User: The target is an antitoxin Xre/MbcA/ParS-like toxin-binding domain-containing protein from Tistrella.

Target sequence: MEPTAHVRIRHSGRILARAAEVFGSREGAERWLQTPSPALDRHRPIDLLRTRRGRTLVETLLARLDYGVYV

Starting nanobody, numbered sequentially along the chain: QVQLQESGGGLVQAGGSLRLSCAASGTDSFILYMGWYRQAPGKEREFVATIKRNGRTNYADSVKGRFTISRDNAKNTVYLQMNSLKPEDTAVYYCAVVPVDSVSLSGKEYYWGQGTQVTVSS

Predicted structure:
């Protein structure tokens, strides 16, 4: 049995909340999650949340998006 | 291709004000960061101000309290209100943006405007 929807929902909820902080709205975060990302080899971030490795990649990208602009 | 259109530069007396604008076009991607940098002759480019899509701002110490950065997400436009201008603010001001699609797991790419001259006379 795959890790259940409850586990993915909990991890996805944390990732959604993190993304909403980065993008300034839940709507922006949801749009980003559903949009193919060049940084993720054109995968949608939401499609990577099924696996631990995919979640790690998405969280790493969010951390880079949140980190300040280089001066 | 991201295209940046800067405006609002010019000549102003010390103590005066200018408002810079920079409109970004040519991308469907969210613009994550928008900001202003400046370069005086013979000096390295220096940070002035940035604003994130979530509204968070950062300012260089030299402009804090005098300059205000803002953005209009619907227009993909960033503004810099510059008050109490001093001769040392004289520089070419560059708009810079970071679309979300230019951020990778190993780096970011900035898109830069052509620059607009600001000259503050004594």
């Amino acid at each position: 049995m795959e890790p259940t929807a409850h586990v993915r929902i909990r991890h996805s909820g944390r990732i959604l909340a993190r993304a909403a902080e980065v993008f300034g709205s839940r709507e922006g975060a949801e749009r980003w999650l559903q949009t193919p990302s060049p940084a993720l080899d054109r995968h949608r971030p939401i499609d990577l949340l099924r696996t631990r490795r995919g979640r790690t990649l998405v969280e790493t990208l969010l951390a880079r998006l949140d980190y300040g602009v280089y001066v | 291709q991201v295209q940046l259109q800067e405006s609002g530069g010019g000549l102003v007396q010390a103590g005066g004000s200018l408002r810079l604008s920079c409109a970004a076009s040519g991308t469907d991607s969210f613009i994550l960061y928008m900001g202003w940098y400046r370069q005086a002759p013979g000096k390295e480019r220096e940070f002035v101000a940035t604003i994130k899509r979530n509204g968070r701002t950062n300012y260089a110490d030299s402009v804090k309290g005098r300059f205000t950065i803002s953005r209009d997400n619907a227009k993909n436009t960033v503004y810099l209100q510059m008050n109490s201008l001093k001769p040392e603010d004289t520089a070419v001001y560059y708009c810079a943006v970071v679309p979300v699609d230019s951020v990778s797991l190993s780096g970011k790419e900035y898109y830069w405007g052509q620059g607009t001259q600001v000259t503050v006379s004594s």

Model: All structures and binding changes here are a computational model's predictions, not experimental observations.

User: The binder's F30, in CDR1, rests against the target's F23, G28 and R31. What does F30→I do?

Model: Predicted affinity is essentially unchanged, so the starting design remains the running best. Isoleucine loses G28 but still meets target F23 and R31, and binder L32 now reaches F23 too. An aromatic ring seems dispensable here.

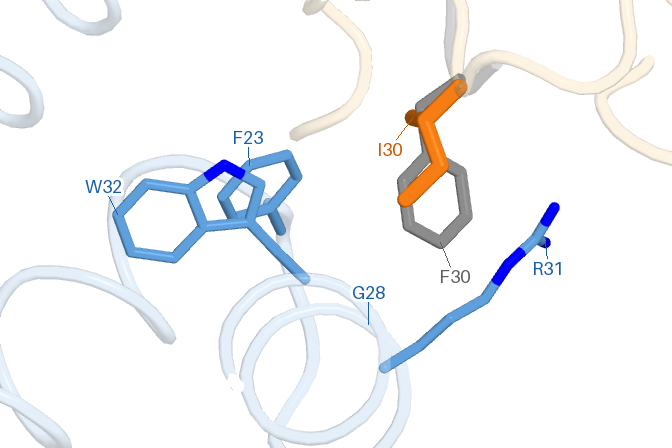
F30→I beside target F23, G28, R31 and W32, with the old side chain gray, the new one orange and target residues blue. These views use one predicted model apiece and draw its polar contacts as dashes; some don't hold up in repeat predictions, and the text doesn't count them.

User: In CDR3, G107 grazes target R64 and Y110 lies against target V69. What about G107→Q with Y110→F?

Model: The pair is expected to reduce affinity and is dropped. No reliable binding arrangement emerges, so there are no contacts to explain the loss. Glutamine may crowd the loop, but the two substitutions cannot be separated.

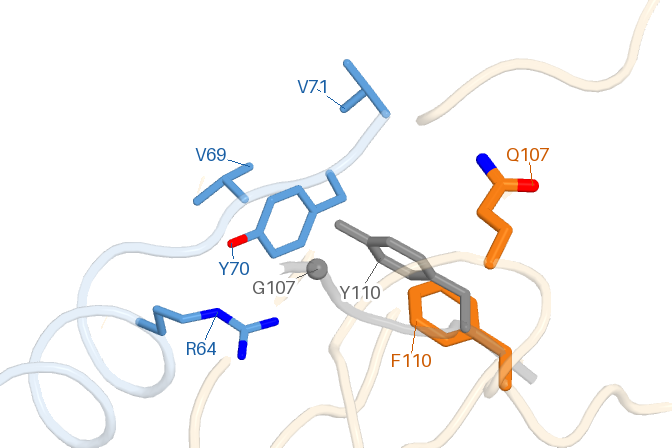
G107→Q and Y110→F with target R64, V69, Y70 and V71.

User: Y33, in CDR1, hydrogen-bonds to the backbone of target D66 and touches G68 and V69. And Y33→F?

Model: Affinity is expected to hold steady, and tyrosine stays. Phenylalanine lacks the bonding hydroxyl and keeps only V69, while binder L32 and W112 gain contacts with target F23 and V71. Either the bond contributes little or these gains offset it.

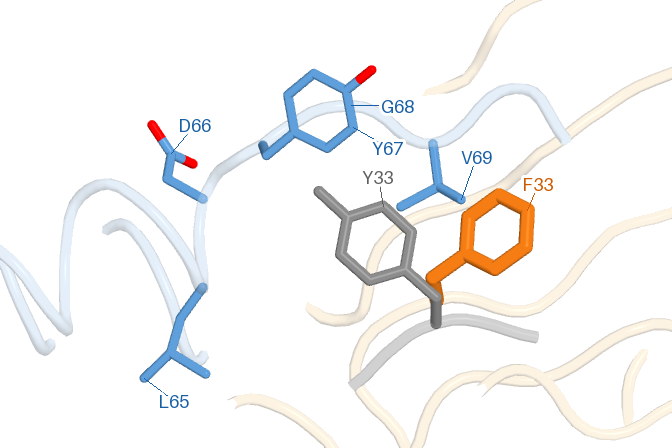
Y33→F with target L65, D66, Y67, G68 and V69.

User: N58, in CDR2, has no consistent target contact, and K108, in CDR3, hydrogen-bonds to the backbone of target Y67. How do N58→Y and K108→R fare?

Model: Together they are expected to enhance affinity, and this becomes the running best. Y58 reaches target V69, while R108 lies against Y67 and bonds to the backbones of both R64 and Y67. A ring adds nonpolar surface and arginine offers more hydrogen-bond donors than lysine, so either could be responsible.

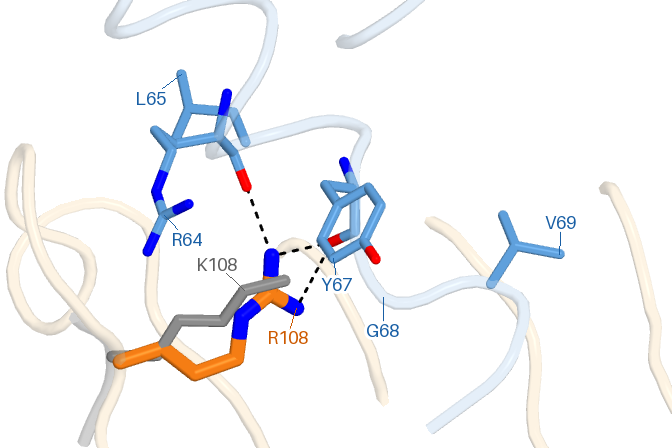
K108→R with target R64, L65, Y67, G68 and V69.

User: L32, in CDR1, touches target F23 and L65, and the new Y58 touches V69. What follows from L32→Y with Y58→H?

Model: This is expected to reduce affinity sharply, and neither is kept. The complex cannot be modelled with confidence. Tyrosine might be too bulky at 32, or histidine might cover V69 poorly, but both are guesses.

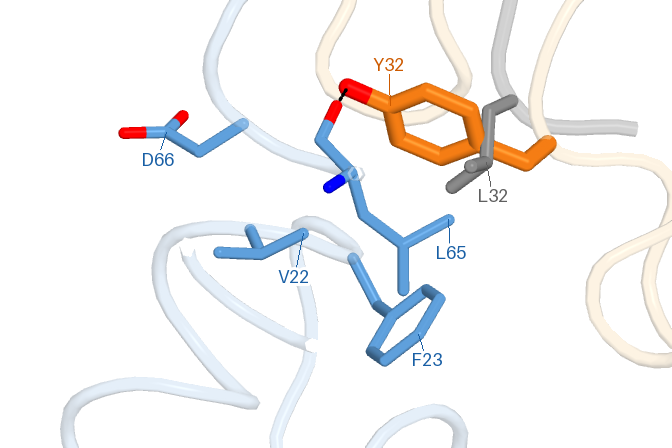
L32→Y with target V22, F23, L65 and D66.

User: Back at G107, which only brushes target R64, what does G107→L do alone?

Model: It is expected to reduce affinity greatly, so glycine stays. Again no dependable bound structure emerges. Since the variant carrying glutamine here also lost ground, the loop probably needs glycine's small size or its backbone freedom.

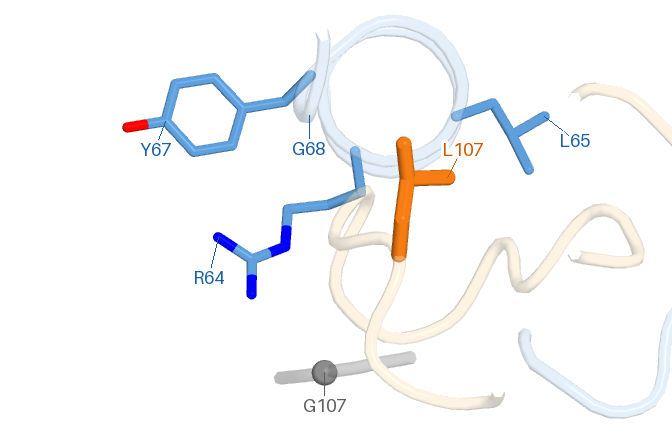
G107→L laid onto the earlier design's pose, with target R64, L65, Y67 and G68.

User: K52, in CDR2, forms a salt bridge with target D66 and bonds to its backbone. What happens with K52→A?

Model: Expected affinity hardly moves, and the running best stands. Alanine makes no lasting target contact, and binder Y33 loses its bond to the backbone of target Y67. The salt bridge may gain little overall, since pairing charges costs them some of their hydration.

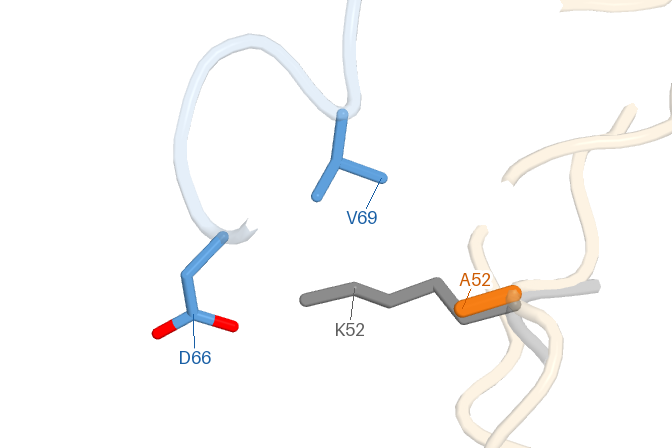
K52→A with target D66 and V69.

User: Y33 now bonds to the backbones of target L65, D66 and Y67 and touches G68. L105, in CDR3, sits against target T60 and L61. What about Y33→R with L105→P?

Model: The prediction is for similar affinity, so neither carries forward. R33 bonds to the backbones of target Y67 and G68, and P105 touches R64 instead. Binder D28 loses a backbone bond to target R31. The new contacts may roughly replace the old.

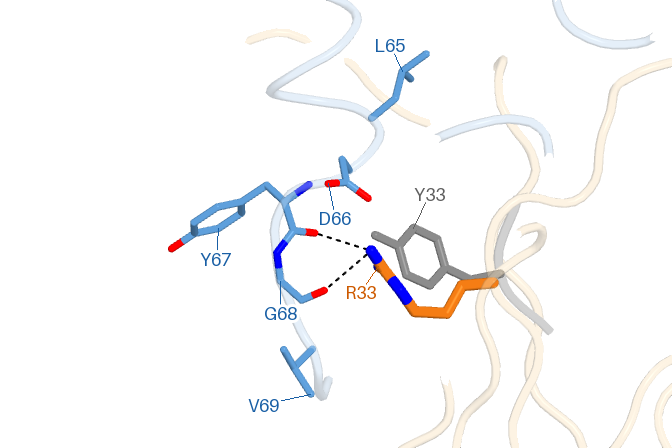
Y33→R with target L65, D66, Y67, G68 and V69.

User: R53, in CDR2, leans on target F23. What does R53→I do?

Model: It is expected to enhance affinity and joins the running best. Isoleucine touches the same F23, so the likely difference is chemical: a compact hydrocarbon can cover the ring without bringing a charge into a nonpolar spot.

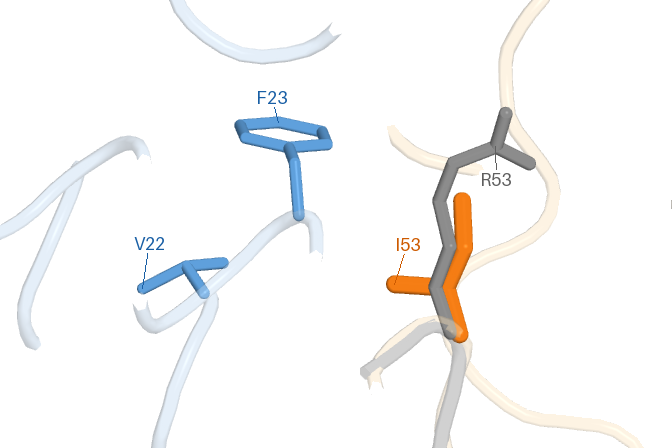
R53→I with target V22 and F23.

User: D101, in CDR3, touches target P38. R108 bonds to the backbones of target R64 and Y67, close to R64's positive charge. And D101→F with R108→I?

Model: These are expected to reduce affinity and are set aside. F101 scarcely reaches P38, and I108 trades arginine's bonds for contact with V69. Elsewhere, binder L105 gains a backbone bond to R64 and Y110 meets V69, while F30 loses target W32. The lost arginine bonds or the weaker P38 contact could outweigh any relief from charge repulsion.

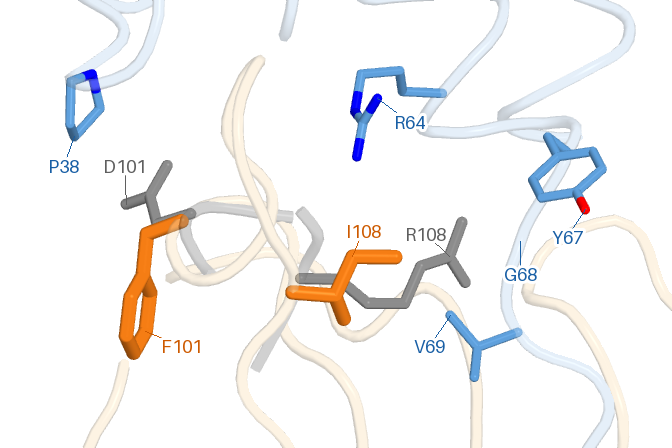
D101→F and R108→I with target P38, R64, Y67, G68 and V69.

User: L32 touches target F23 and L65, while Y110 now lies against target Y70 and V71. How do L32→I and Y110→M fare?

Model: The combination is expected to enhance affinity and becomes the running best. I32 keeps only F23, and M110 only Y70. Binder Y33 moves its bonding from the backbones of target D66 and Y67 to that of Y70, L105 gains a backbone bond to R64, and F30 loses W32. The target's tail may settle more comfortably, though neither substitution can be credited alone.

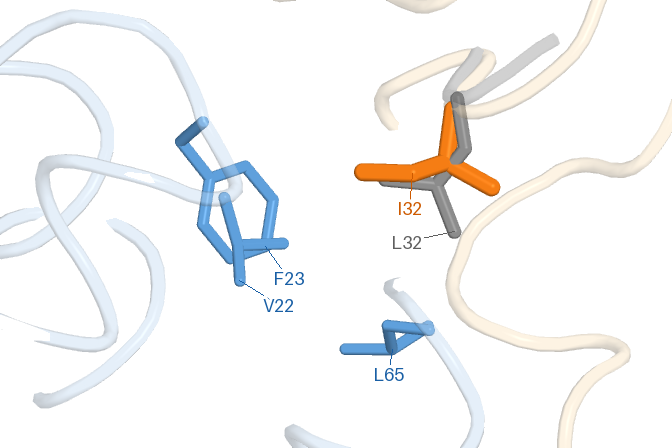
L32→I with target V22, F23 and L65.

User: With I53 against target F23, what does the reversal I53→R do in this setting?

Model: Restoring arginine is expected to reduce affinity, so isoleucine stays. Arginine still touches F23. The same preference in two backgrounds supports the inference that this spot suits an uncharged, nonpolar side chain.

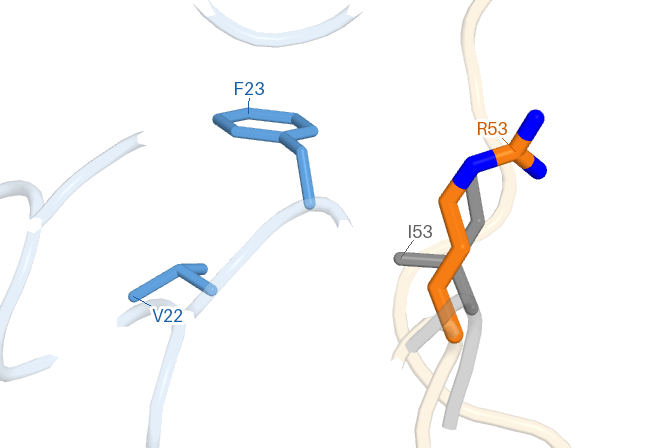
I53→R with target V22 and F23.

User: F30 still meets target F23, G28 and R31. What about F30→H?

Model: Histidine is expected to reduce affinity and is not kept. It hydrogen-bonds to R31 but gives up the close packing, including on F23, which isoleucine preserved. Binder Y33 also loses its bond to target Y70, and framework F47 loses V69. One polar bond apparently cannot replace that surface.

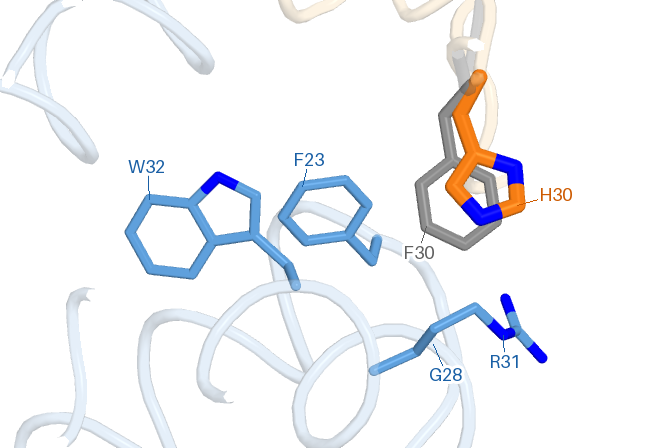
F30→H with target F23, G28, R31 and W32.

User: Y58 covers target G68 and V69, and M110 touches Y70. What comes of Y58→K with M110→R?

Model: No clear affinity change is predicted, and the running best holds. K58 lies against target Y70 and R110 bonds to the V69 backbone. Binder Y33 switches its bond from Y70 to D66, Y37 gains Y70, F47 loses V69, and R108 nears the like charge of R64. The tail seems able to accept different partners.

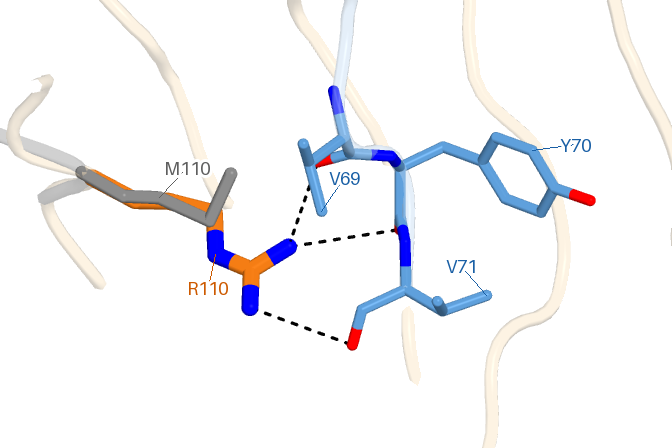
M110→R with target V69, Y70 and V71.

User: F30 touches target F23, G28 and R31, and I32 touches F23. What about F30→R with I32→V?

Model: Affinity is expected to stay level, so neither is adopted. R30 retains all three contacts and bonds to the G28 backbone, though it sits near positively charged R31. V32 touches target L65 instead, and binder Y37 gains Y70. Arginine's long stem probably supplies the packing that histidine lacked.

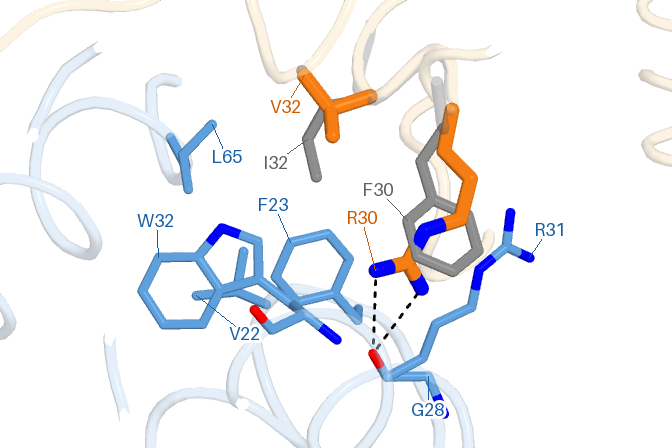
F30→R and I32→V with target V22, F23, G28, R31, W32 and L65.

User: Y33 touches target V69 and Y70 and bonds to Y70's backbone, while Y58 covers G68 and V69. What do Y33→R and Y58→R do?

Model: Predicted affinity is comparable, and both tyrosines remain. R33 bonds to the backbones of target D66 and Y67, and R58 both touches and bonds to Y70. Binder F30 regains target W32, while F47 loses V69. New polar contacts plausibly balance the lost ring contacts.

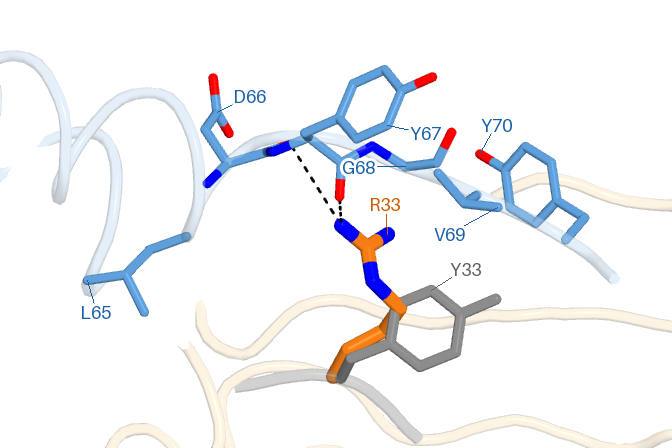
Y33→R with target L65, D66, Y67, G68, V69 and Y70.

User: K52 pairs with target D66 and bonds to the Y67 backbone. V103, in CDR3, nestles against target R64 and L65. And K52→R with V103→I?

Model: The pair is expected to reduce affinity and is dropped. R52 keeps the salt bridge and bonds to D66's backbone, and I103 keeps both neighbors. However, binder F47 and Y58 lose target V69, with Y58 gaining Y70, and L105 loses its bond to R64. Extra bulk at either position may displace the surrounding contacts.

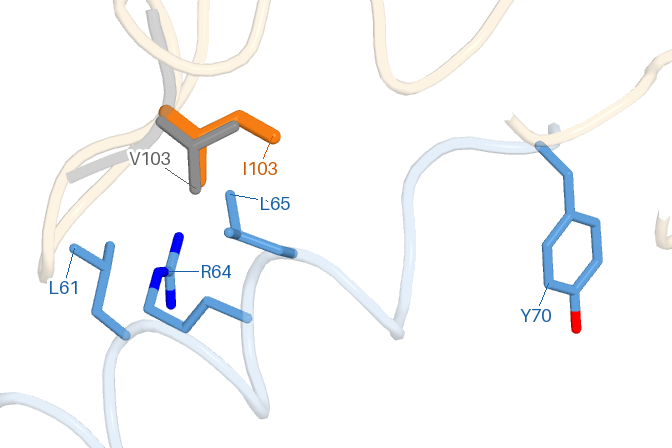
V103→I with target L61, R64, L65 and Y70.

User: Which design is best overall, and what does this target want from a binder?

Model: The best carries L32→I, R53→I, N58→Y, K108→R and Y110→M. Together these are expected to enhance affinity greatly over the start, and the interface is modelled with confidence.

Final sequence: QVQLQESGGGLVQAGGSLRLSCAASGTDSFIIYMGWYRQAPGKEREFVATIKINGRTYYADSVKGRFTISRDNAKNTVYLQMNSLKPEDTAVYYCAVVPVDSVSLSGREMYWGQGTQVTVSS

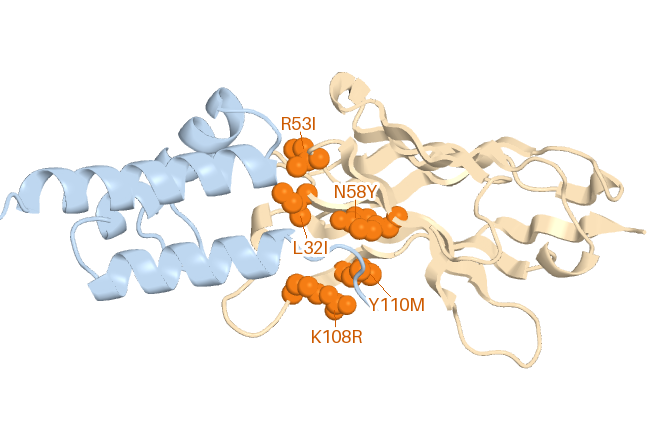
The whole final complex, with the target pale blue, the binder pale orange and side chains that differ from the start as orange spheres.

The predictions favor nonpolar cover around target F23, supplied by binder F30, I32, I53 and V100. Isoleucine over arginine at 53 is the clearest single gain, and position 30 appears to need a side chain that keeps packing against F23. Binder V103 and L105 meet the target helix spanning T60 to L65, and D101 touches P38, though none was varied alone.

Along the target's tail, G68 to V71, the favored design combines rings at binder 33, 37, 47 and 58 with M110 and R108, and makes hydrogen bonds to the target backbone. Long, positively charged residues are tolerated at 33, 58 and 110 in the pairs tried, without predicted benefit. The salt bridge from binder K52 to target D66 appears optional.

The predictions argue against replacing G107 with a large residue, and against histidine at 30 or arginine at 53. They also disfavor L32→Y with Y58→H, D101→F with R108→I, and K52→R with V103→I, although the responsible member of each pair remains unknown.